# Design notebook: a minibinder for nucleoside 2-deoxyribosyltransferase

The surface to be covered combines a helix bearing acidic and small polar side chains, a greasy patch, and an exposed strand edge whose backbone can pair with a strand from a partner. It belongs to nucleoside 2-deoxyribosyltransferase from Atopobiaceae, shown here as a sequence that may be a single domain. Everything below, structures and outcomes alike, is computed; nothing has been measured.

Target: MSETKPEDVFRGEQCFISGPVTGVENRNKPAFDAVKKWLLYEGAEVAYNPTEDINPDISWEEAMRTCIRVLAEYPFSVLVCLPGSLESSGSTLEQSIAEALDMKIVYLDQSAVDKLKAEVGV

Starting binder, 64 residues: DIEEEFRRMVETAEDRGQLLRESPEAIRELRRRGEDEEAEELKDLYLKYASETSGRVIVISADN

Backbone model:
């Protein structure tokens, strides 16, 4: 674990960013945005940030349908989970899908996300 | 106590997918009862177990 370099995990991969949105300040968008920038910097081919697609006016069901559709349409290889993902109903469903699809699942702890947010200025 | 409970969950689970379904419910139940320290402990146990037993699960912290 300690010797895994991010570029070795993400280089050339298609990443889906998963995490809590509902009930989080600013819909957790700063964390999603920072992680997307970081993944692309580390060499990811795709870094999907669902908060860019999800209108705050739509229902939870519509948002979830969108995320499921996107997961099914593209050959994602890595699910990148933000802090709180194990307690989020949407994220845990996405984790179950990722498990069924044999994707890598990467969990970022709060310290990693805080560092990334500071580094990108958000 | 939480370690023993998690160990029993691991022993009875058919696969990691079952743990991935059951652990979030257990964590949320602990949160509903106000047992936040226990909820955090269970989260840590799951992540440690998943990352140690699967080459597809990785945990990244600020220290790496």
């Amino acid at each position: 674990m300690s010797e895994t370099k991010p570029e070795d995990v993400f280089r050339g991969e298609q990443c889906f960013i998963s995490g809590p949105v509902t009930g989080v300040e600013n819909r957790n968008k700063p964390a999603f945005d920072a992680v997307k920038k970081w993944l692309l910097y580390e060499g990811a081919e795709v870094a999907y940030n669902p908060t860019e697609d999800i209108n705050p006016d739509i229902s939870w069901e519509e948002a979830m349908r969108t995320c499921i559709r996107v997961l099914a349409e593209y050959p994602f290889s890595v699910l990148v989970c933000l802090p709180g993902s194990l307690e989020s109903s949407g994220s845990t469903l996405e984790q179950s899908i990722a498990e069924a699809l044999d994707m890598k699942i990467v969990y970022l702890d709060q310290s990693a996300v805080d560092k990334l947010k500071a580094e990108v200025g958000v | 106590d939480i370690e023993e409970e998690f160990r029993r969950m691991v022993e009875t689970a058919e696969d990691r997918g079952q743990l991935l379904r059951e652990s979030p419910e257990a964590i949320r139940e602990l949160r509903r009862r106000g047992e936040d320290e226990e909820a955090e402990e269970l989260k840590d146990l799951y992540l440690k177990y998943a990352s140690e037993t699967s080459g597809r699960v990785i945990v990244i912290s600020a220290d790496n």

On the target, Glu87 and Glu99 supply negative charge, with Thr92 and Gln95 between them. Leu86 and Tyr107 form a hydrophobic patch, and the strand from Lys104 to Leu108 offers its edge.

In the starting model, binder helix 2 lies along the acidic helix, with Arg16 and Arg31 forming salt bridges to target Glu99 and Glu87. Binder helix 3 brings Lys43 to Glu87 and sets Tyr46 and Leu47 on the patch. The binder's strand, Arg56 to Ile60, pairs with the target's edge, and the tail beyond it reaches target Ser111. Each candidate below is compared with the reference, the best design so far.

## 1. Arginine 16 to proline, arginine 28 to glutamine, serine 61 to threonine

Arg16, on binder helix 2, forms a salt bridge with target Glu99. Arg28, on the same helix, only grazes the target between Leu86 and Thr92, and Ser61, in the tail, lightly touches Asp109, Ser111 and Ala112.

The candidate outperforms the starting design in silico and becomes the reference, carrying all three replacements forward. Pro16 has no steady target contact, but Gln28 now rests on Glu87 and Thr61 on Asp109. A plausible reason is that these two firmer contacts outweigh the lost salt bridge, though the trial cannot divide the credit.

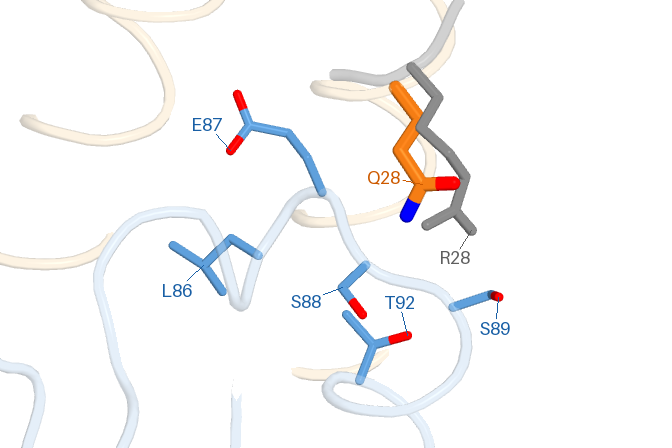
Arginine 28 to glutamine, with the old side chain in gray, the new one in orange, and target residues Leu86, Glu87, Ser88, Ser89 and Thr92 in blue. Here and below, any dashes link polar atoms that lie close in one sampled model; a bond that most other predictions lack is treated as absent in the text.

## 2. Glutamate 40 to valine, leucine 47 to tyrosine, valine 57 to methionine

Glu40, on binder helix 3, sits near target Glu87, like charge facing like. Leu47, on the same helix, covers target Leu86 and Tyr107, and Val57, on the strand, lies against Tyr107.

This combination is predicted to be severely damaging, and the reference stands. Val40 removes the charge clash but touches nothing steadily. Tyr47 keeps both of leucine's contacts, while Met57 has only slight contact with Ile105 and Tyr107. Weaker packing at 57 may contribute; the contacts do not account for so large a drop.

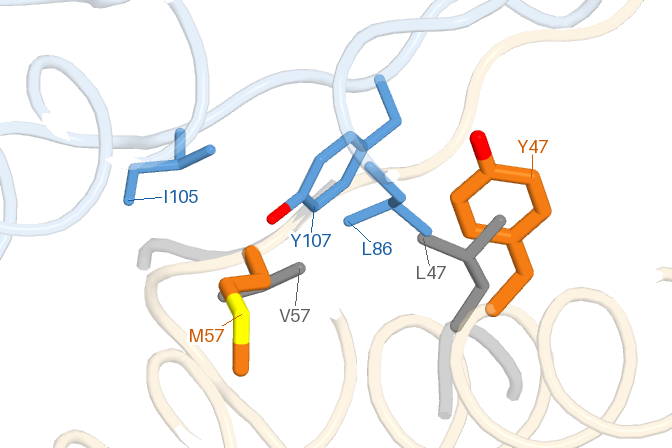
Leucine 47 to tyrosine and valine 57 to methionine, drawn with target Leu86, Ile105 and Tyr107.

## 3. Arginine 21 to threonine, tyrosine 46 to lysine, arginine 56 to proline

Arg21, on binder helix 2, brushes target Ser96. Tyr46, on helix 3, packs against Leu86 and Tyr107. Arg56, at the start of the binder's strand, forms a salt bridge with target Asp102, while its backbone pairs with Ile105.

The candidate ranks far lower than the reference, which is kept. The model no longer places any of the three new residues reliably against the target, so there are no new contacts to read. One likely factor is that proline, a poor fit for strand pairing, also removes the positive charge facing Asp102.

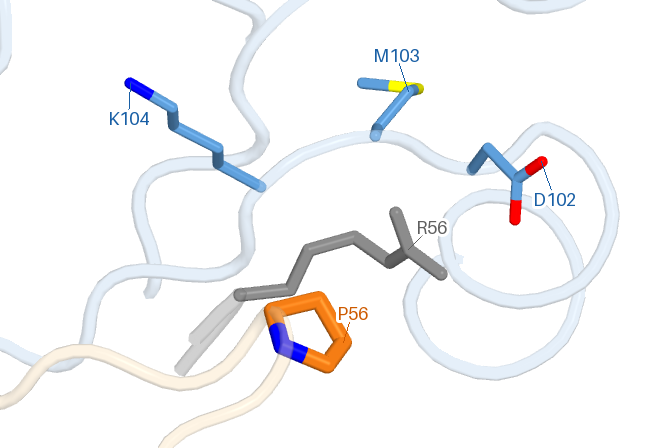
Arginine 56 to proline, drawn with target Asp102, Met103 and Lys104.

## 4. Glutamate 38 to aspartate, alanine 62 to glycine

Glu38, on binder helix 3, has no steady target contact. Ala62, in the tail, hydrogen-bonds through its backbone to target Ser111 and Lys115, and its small side chain rests on Ser111.

The pair is predicted to be tolerated, ranking about level with the reference, which therefore stays. Asp38 is as detached as glutamate was. Gly62 still makes backbone hydrogen bonds, now to Asp109 and Ser111, although binder Ile60 loses its contact with target Trp38. The backbone probably matters more at 62 than alanine's methyl group.

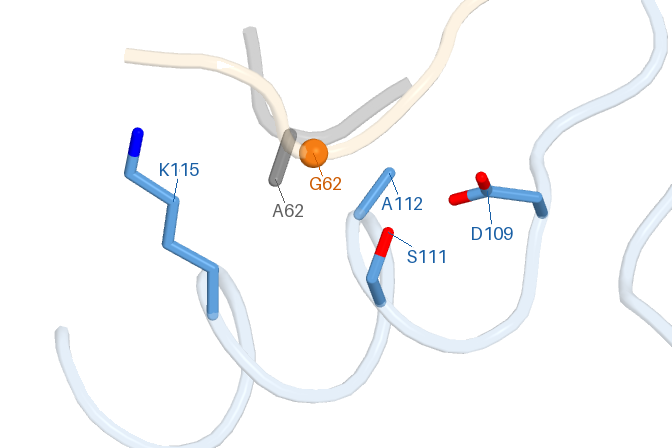
Alanine 62 to glycine, drawn with target Asp109, Ser111, Ala112 and Lys115.

## 5. Arginine 31 to tyrosine, isoleucine 58 to leucine

Arg31, on binder helix 2, packs on target Glu87 and forms a salt bridge with it. Ile58, mid-strand, sits against Val9 and Val106 while its backbone pairs with Ile105 and Tyr107.

In silico the candidate underperforms, and neither replacement is kept. Leu58 reproduces every contact of isoleucine. Tyr31 lies on Leu86 and Glu87 but has no charge to offer the glutamate, which may explain part of the loss. Nearby, Leu20, Pro24 and Ile27 of the binder each give up a contact, while Arg21 and Gln28 gain some.

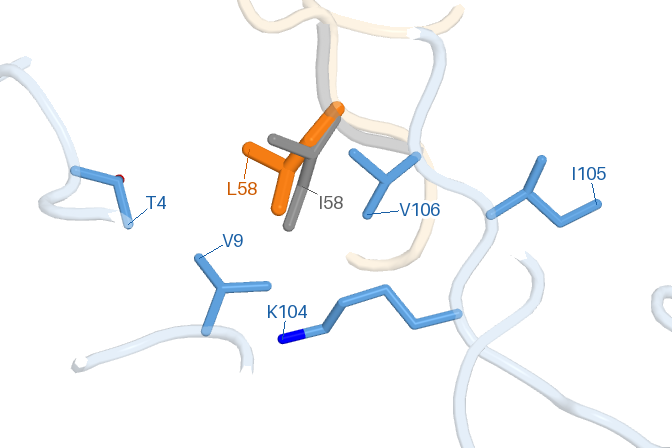
Isoleucine 58 to leucine, drawn with target Thr4, Val9, Lys104, Ile105 and Val106.

## 6. Glutamate 5 to leucine, aspartate 63 to asparagine

Glu5, on binder helix 1, and Asp63, in the tail, both lack steady target contact.

The candidate ranks higher than the reference and replaces it, so Leu5 and Asn63 carry forward. Leu5 still touches nothing on the target, and Asn63 merely grazes target Glu3. Next door, binder Asn64 settles on target Pro6, while Tyr46 loses its contact with Tyr107. These small shifts do not explain the gain. Two negative charges have gone from the binder, but whether that helps is unresolved.

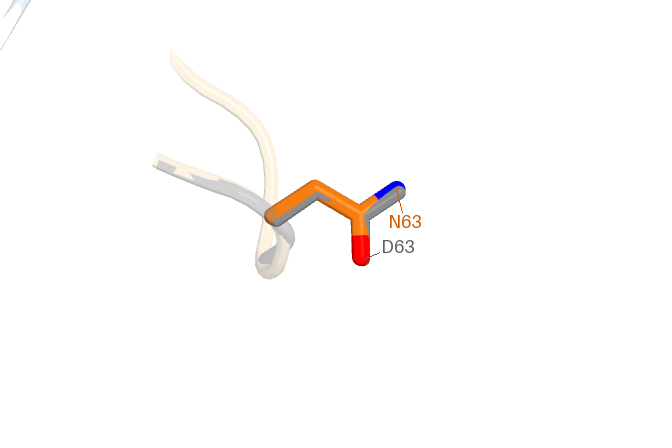
Aspartate 63 to asparagine, with no target residue close enough to be drawn.

## 7. Lysine 43 to arginine, asparagine 64 to glutamine

Lys43, on binder helix 3, packs on target Leu86 and forms a salt bridge with Glu87. Asn64, the last residue, uses its side chain to hydrogen-bond to the backbone of target Thr4 and rests on Pro6.

The two replacements together are predicted to be damaging, so the reference is unchanged. Arg43 keeps the positive charge but loses the salt bridge and only skims Leu86. Gln64 has no steady contact. The longer side chains may simply fit less well, and either position could be responsible.

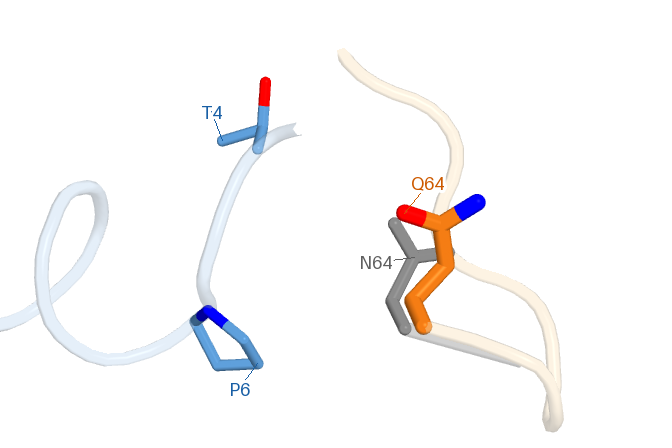
Asparagine 64 to glutamine, drawn with target Thr4 and Pro6.

## 8. Leucine 20 to alanine, valine 57 to alanine

Leu20, on binder helix 2, covers target Gln95 and Glu99. Val57, on the strand, packs against Tyr107.

This candidate ranks lower, and the reference remains. Ala57 still reaches Tyr107, but Ala20 has no steady contact. Arg56 of the binder picks up a salt bridge with target Glu99, evidently without making up the difference. The likeliest reason is size: alanine is too short to cover what leucine covered at 20.

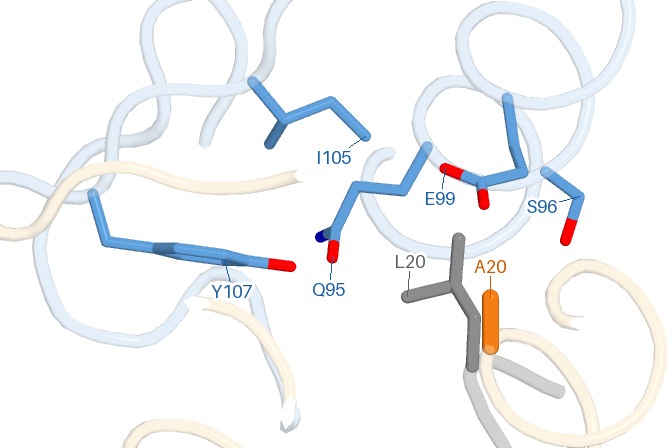
Leucine 20 to alanine, drawn with target Gln95, Ser96, Glu99, Ile105 and Tyr107.

## 9. Glutamine 28 to histidine, alanine 62 to glutamine

Gln28, on binder helix 2, lies on target Glu87. Ala62 holds Ser111 and Lys115 through its backbone and touches Ser111 with its side chain.

The prediction is strongly damaging, and both replacements are dropped. His28 leaves Glu87 without a steady contact. Gln62 packs on Ser111 and Lys115 but keeps only the backbone hydrogen bond to Ser111. Binder Ile27, Ile60 and Asn64 also lose contacts. Losses at both ends of the interface fit the result, without showing which replacement costs more.

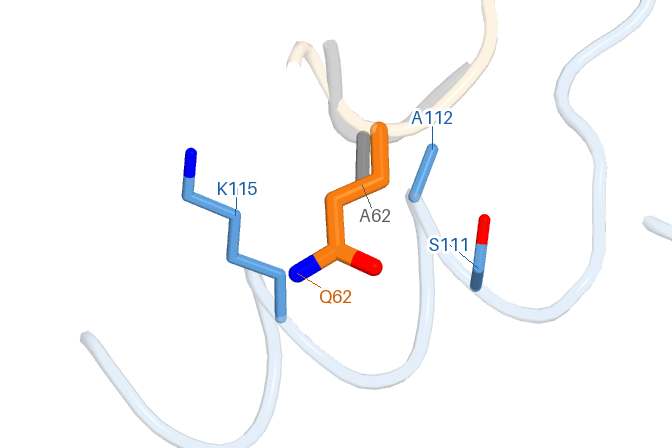
Alanine 62 to glutamine, drawn with target Ser111, Ala112 and Lys115.

## 10. Glutamate 40 to alanine, asparagine 64 to alanine

Glu40 again faces target Glu87 with like charge. Asn64 holds the Thr4 backbone through its side chain and rests on Pro6.

Against the reference, the candidate underperforms in silico and is set aside. Ala40 relieves the repulsion but makes no steady contact, and Ala64 only brushes Pro6. Alanine has no polar side-chain group to hydrogen-bond to Thr4, a probable part of the cost. Tyr46 regains target Tyr107, which is not enough.

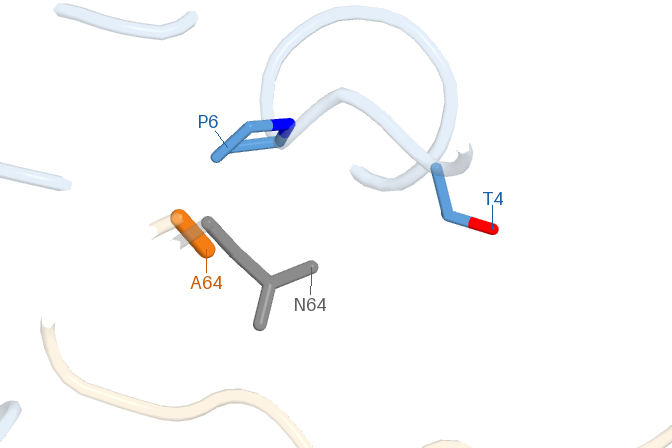
Asparagine 64 to alanine, drawn with target Thr4 and Pro6.

## 11. Leucine 47 to valine, valine 59 to threonine

Leu47, on binder helix 3, spans target Leu86 and Tyr107. Val59, on the strand, makes slight contact with Tyr107.

Here the prediction is essentially neutral, and the reference is retained. Val47 keeps Tyr107 but, being shorter, no longer packs on Leu86. Thr59 touches Tyr107 as lightly as valine did. Contacts from binder Leu20, Ile27 and Gln28 also thin out, so the contacts alone would have suggested a worse result.

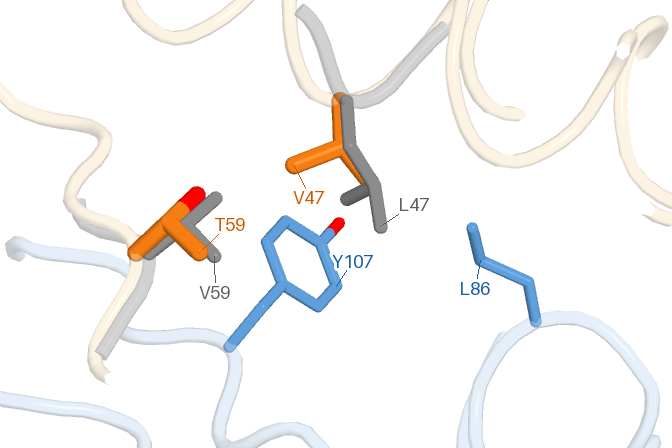
Leucine 47 to valine and valine 59 to threonine, drawn with target Leu86 and Tyr107.

## 12. Threonine 61 to serine, alanine 62 to arginine

Thr61, in the binder's tail, packs on target Asp109. Its neighbor Ala62 bonds to Ser111 and Lys115 through its backbone and rests on Ser111.

The candidate ranks lower than the reference, which holds its place. Ser61 forms a hydrogen bond to Asp109. Arg62 reaches Ala112 and makes a salt bridge with target Glu119, yet its backbone keeps only Ser111, and Asn64 loses both Thr4 and Pro6. The new charge pair probably does not repay the disturbed tail.

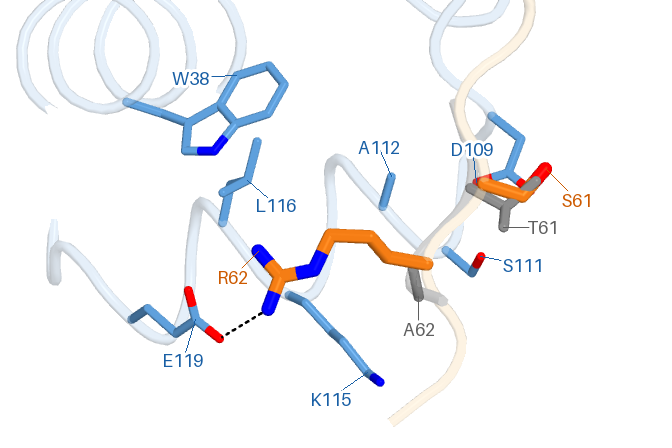
Threonine 61 to serine and alanine 62 to arginine, drawn with target Trp38, Asp109, Ser111, Ala112, Lys115, Leu116 and Glu119.

## 13. Leucine 20 to threonine, glutamine 28 to arginine, leucine 47 to tryptophan

Leu20 covers target Gln95 and Glu99, Gln28 lies on Glu87, and Leu47 packs on Leu86 and Tyr107.

The trio is predicted to be heavily damaging, and the reference stays. Yet Thr20 keeps both contacts, Arg28 adds a hydrogen bond to Thr92, and Trp47 extends to Asp109. Elsewhere, Lys43 loses its salt bridge with Glu87 and Asn64 its bond to Thr4. Tryptophan's bulk may disturb its surroundings, but that is only an inference. More local contact does not ensure a better prediction.

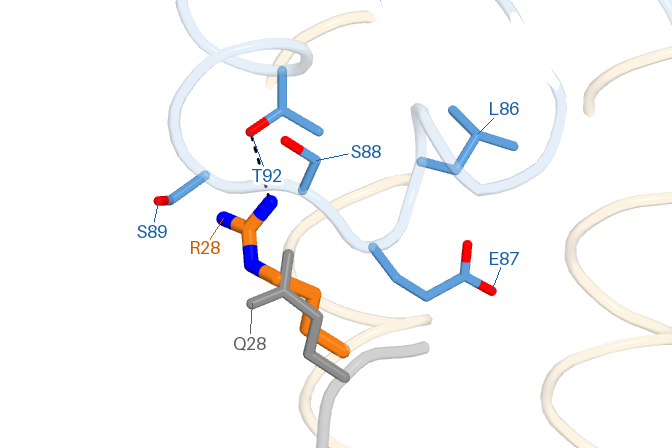
Glutamine 28 to arginine, drawn with target Leu86, Glu87, Ser88, Ser89 and Thr92.

## 14. Leucine 20 to tyrosine, asparagine 64 to phenylalanine

Leu20 rests on target Gln95 and Glu99. Asn64 bonds to the Thr4 backbone and sits on Pro6.

Predicted to be damaging, this pair leaves the reference in place. Tyr20 retains Glu99 but not Gln95. Phe64 spreads over Pro6, Trp38, Ala112, Lys115 and Leu116, and its backbone bonds to Lys115. Phenylalanine cannot replace asparagine's polar bond to Thr4, which may offset some of that extra packing.

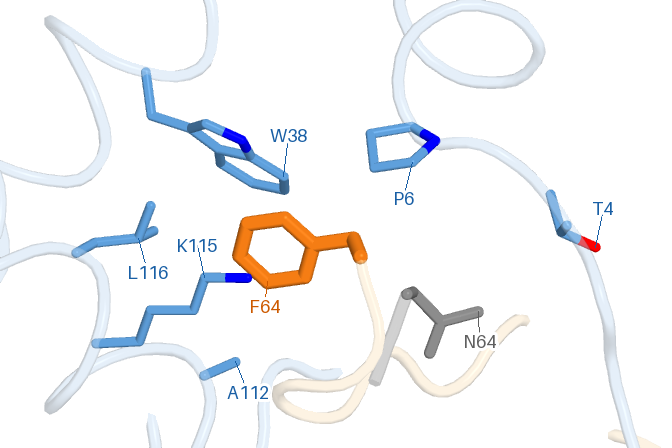
Asparagine 64 to phenylalanine, drawn with target Thr4, Pro6, Trp38, Ala112, Lys115 and Leu116.

## 15. Glycine 17 to arginine, leucine 20 to alanine, leucine 47 to phenylalanine

Gly17, at the start of binder helix 2, grazes target Glu99. Leu20 covers Gln95 and Glu99, and Leu47 covers Leu86 and Tyr107.

The candidate ranks far below the reference, and nothing is carried forward. Arg17 still only grazes Glu99 despite its opposite charge, and Ala20 does no more. Phe47 keeps both of leucine's contacts. Lost coverage at 20 is a reasonable partial cause; the contacts do not explain the full size of the drop.

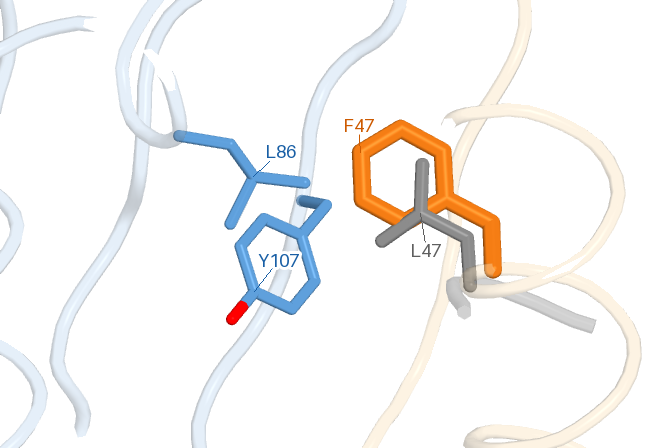
Leucine 47 to phenylalanine, drawn with target Leu86 and Tyr107.

## 16. Glutamine 18 to glutamate, alanine 62 to glycine, asparagine 64 to glutamine

Gln18, on binder helix 2, has no steady target contact. Ala62 bonds through its backbone to Ser111 and Lys115, and Asn64 holds Thr4 and Pro6.

In silico the candidate underperforms, so the reference is kept. Glu18 remains detached, Gly62 bonds to Asp109 and Ser111, and Gln64 only grazes Thr4 and Lys115. Since glycine 62 was tolerated alongside aspartate 38, suspicion falls more on glutamine 64, although glutamate 18 is not cleared.

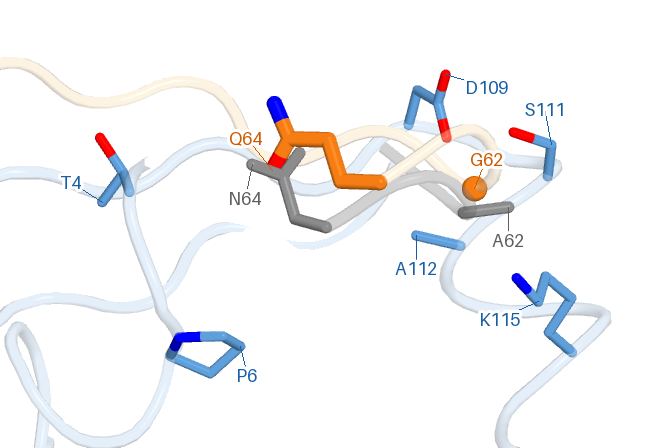
Alanine 62 to glycine and asparagine 64 to glutamine, drawn with target Thr4, Pro6, Asp109, Ser111, Ala112 and Lys115.

## 17. Proline 24 to alanine, arginine 31 to lysine

Pro24, on binder helix 2, packs on target Leu86 and Thr92. Arg31, one face further along, rests on Glu87 and forms a salt bridge with it.

The pair is predicted to be advantageous and becomes the new reference. Ala24 keeps Thr92 but not Leu86. Lys31 stays on Glu87 with its positive charge, though without a clear salt bridge. Arg21 gains Ser96, while Leu20, Ile60 and Asn64 each lose a contact. Alanine suits a helix better than proline does, which may help; the contacts themselves do not explain the gain.

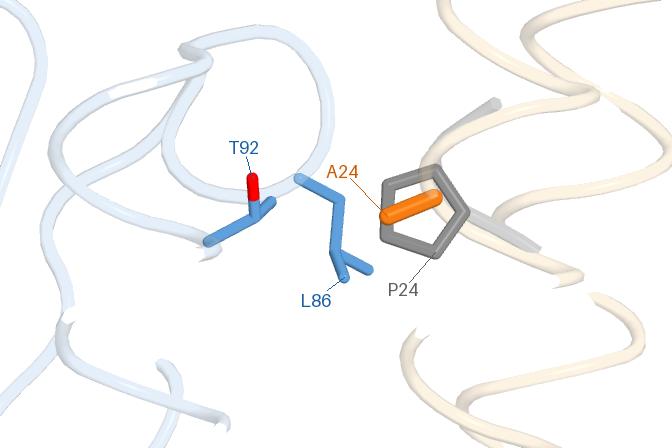
Proline 24 to alanine, drawn with target Leu86 and Thr92.

## The best design and what this target wants

The overall best is the design from trial 17, predicted to rank far above the start. It carries leucine 5, proline 16, alanine 24, glutamine 28, lysine 31, threonine 61 and asparagine 63.

Final binder: DIEELFRRMVETAEDPGQLLRESAEAIQELKRRGEDEEAEELKDLYLKYASETSGRVIVITANN

The predictions favor a binder strand, residues 56 to 60, paired with the target's edge, with Ile58 and Ile60 on its hydrophobic side chains. Arg56 suits the Asp102 end; proline there appeared only in a very poor combination.

Facing Glu87, they favor positive charge at 43 and 31: lysine at 43, and lysine or arginine at 31. Glutamine is the best-supported choice at 28. Removing Glu40's like charge never came with a gain.

At 20, leucine is the safest choice, since alanine, threonine and tyrosine all appeared in losing combinations. At 47, leucine or valine is favored over larger aromatic residues, whose losses always came with other replacements. Tyr46 should stay aromatic, on more tentative evidence.

In the tail, a small residue at 62 leaves the backbone free to bond to Ser111; glutamine and arginine fared worse. Asn64 is worth keeping, as every replacement accompanied a loss, yet its contacts fade in the final model. Above all, the predictions warn against adding bulk or charge merely to gain contacts.

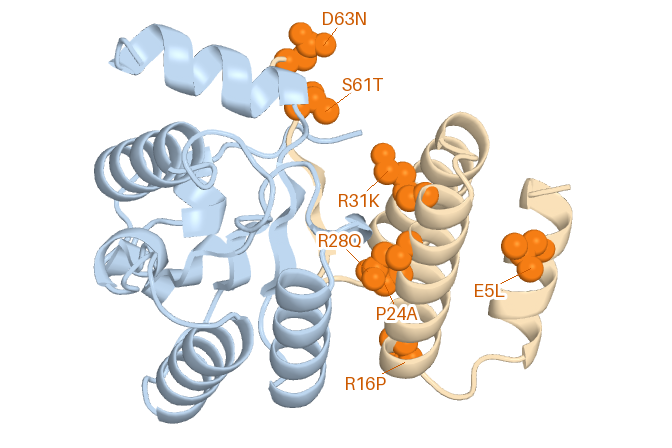
The whole final complex, with the target in pale blue, the binder in pale orange, and the side chains that differ from the start as orange spheres.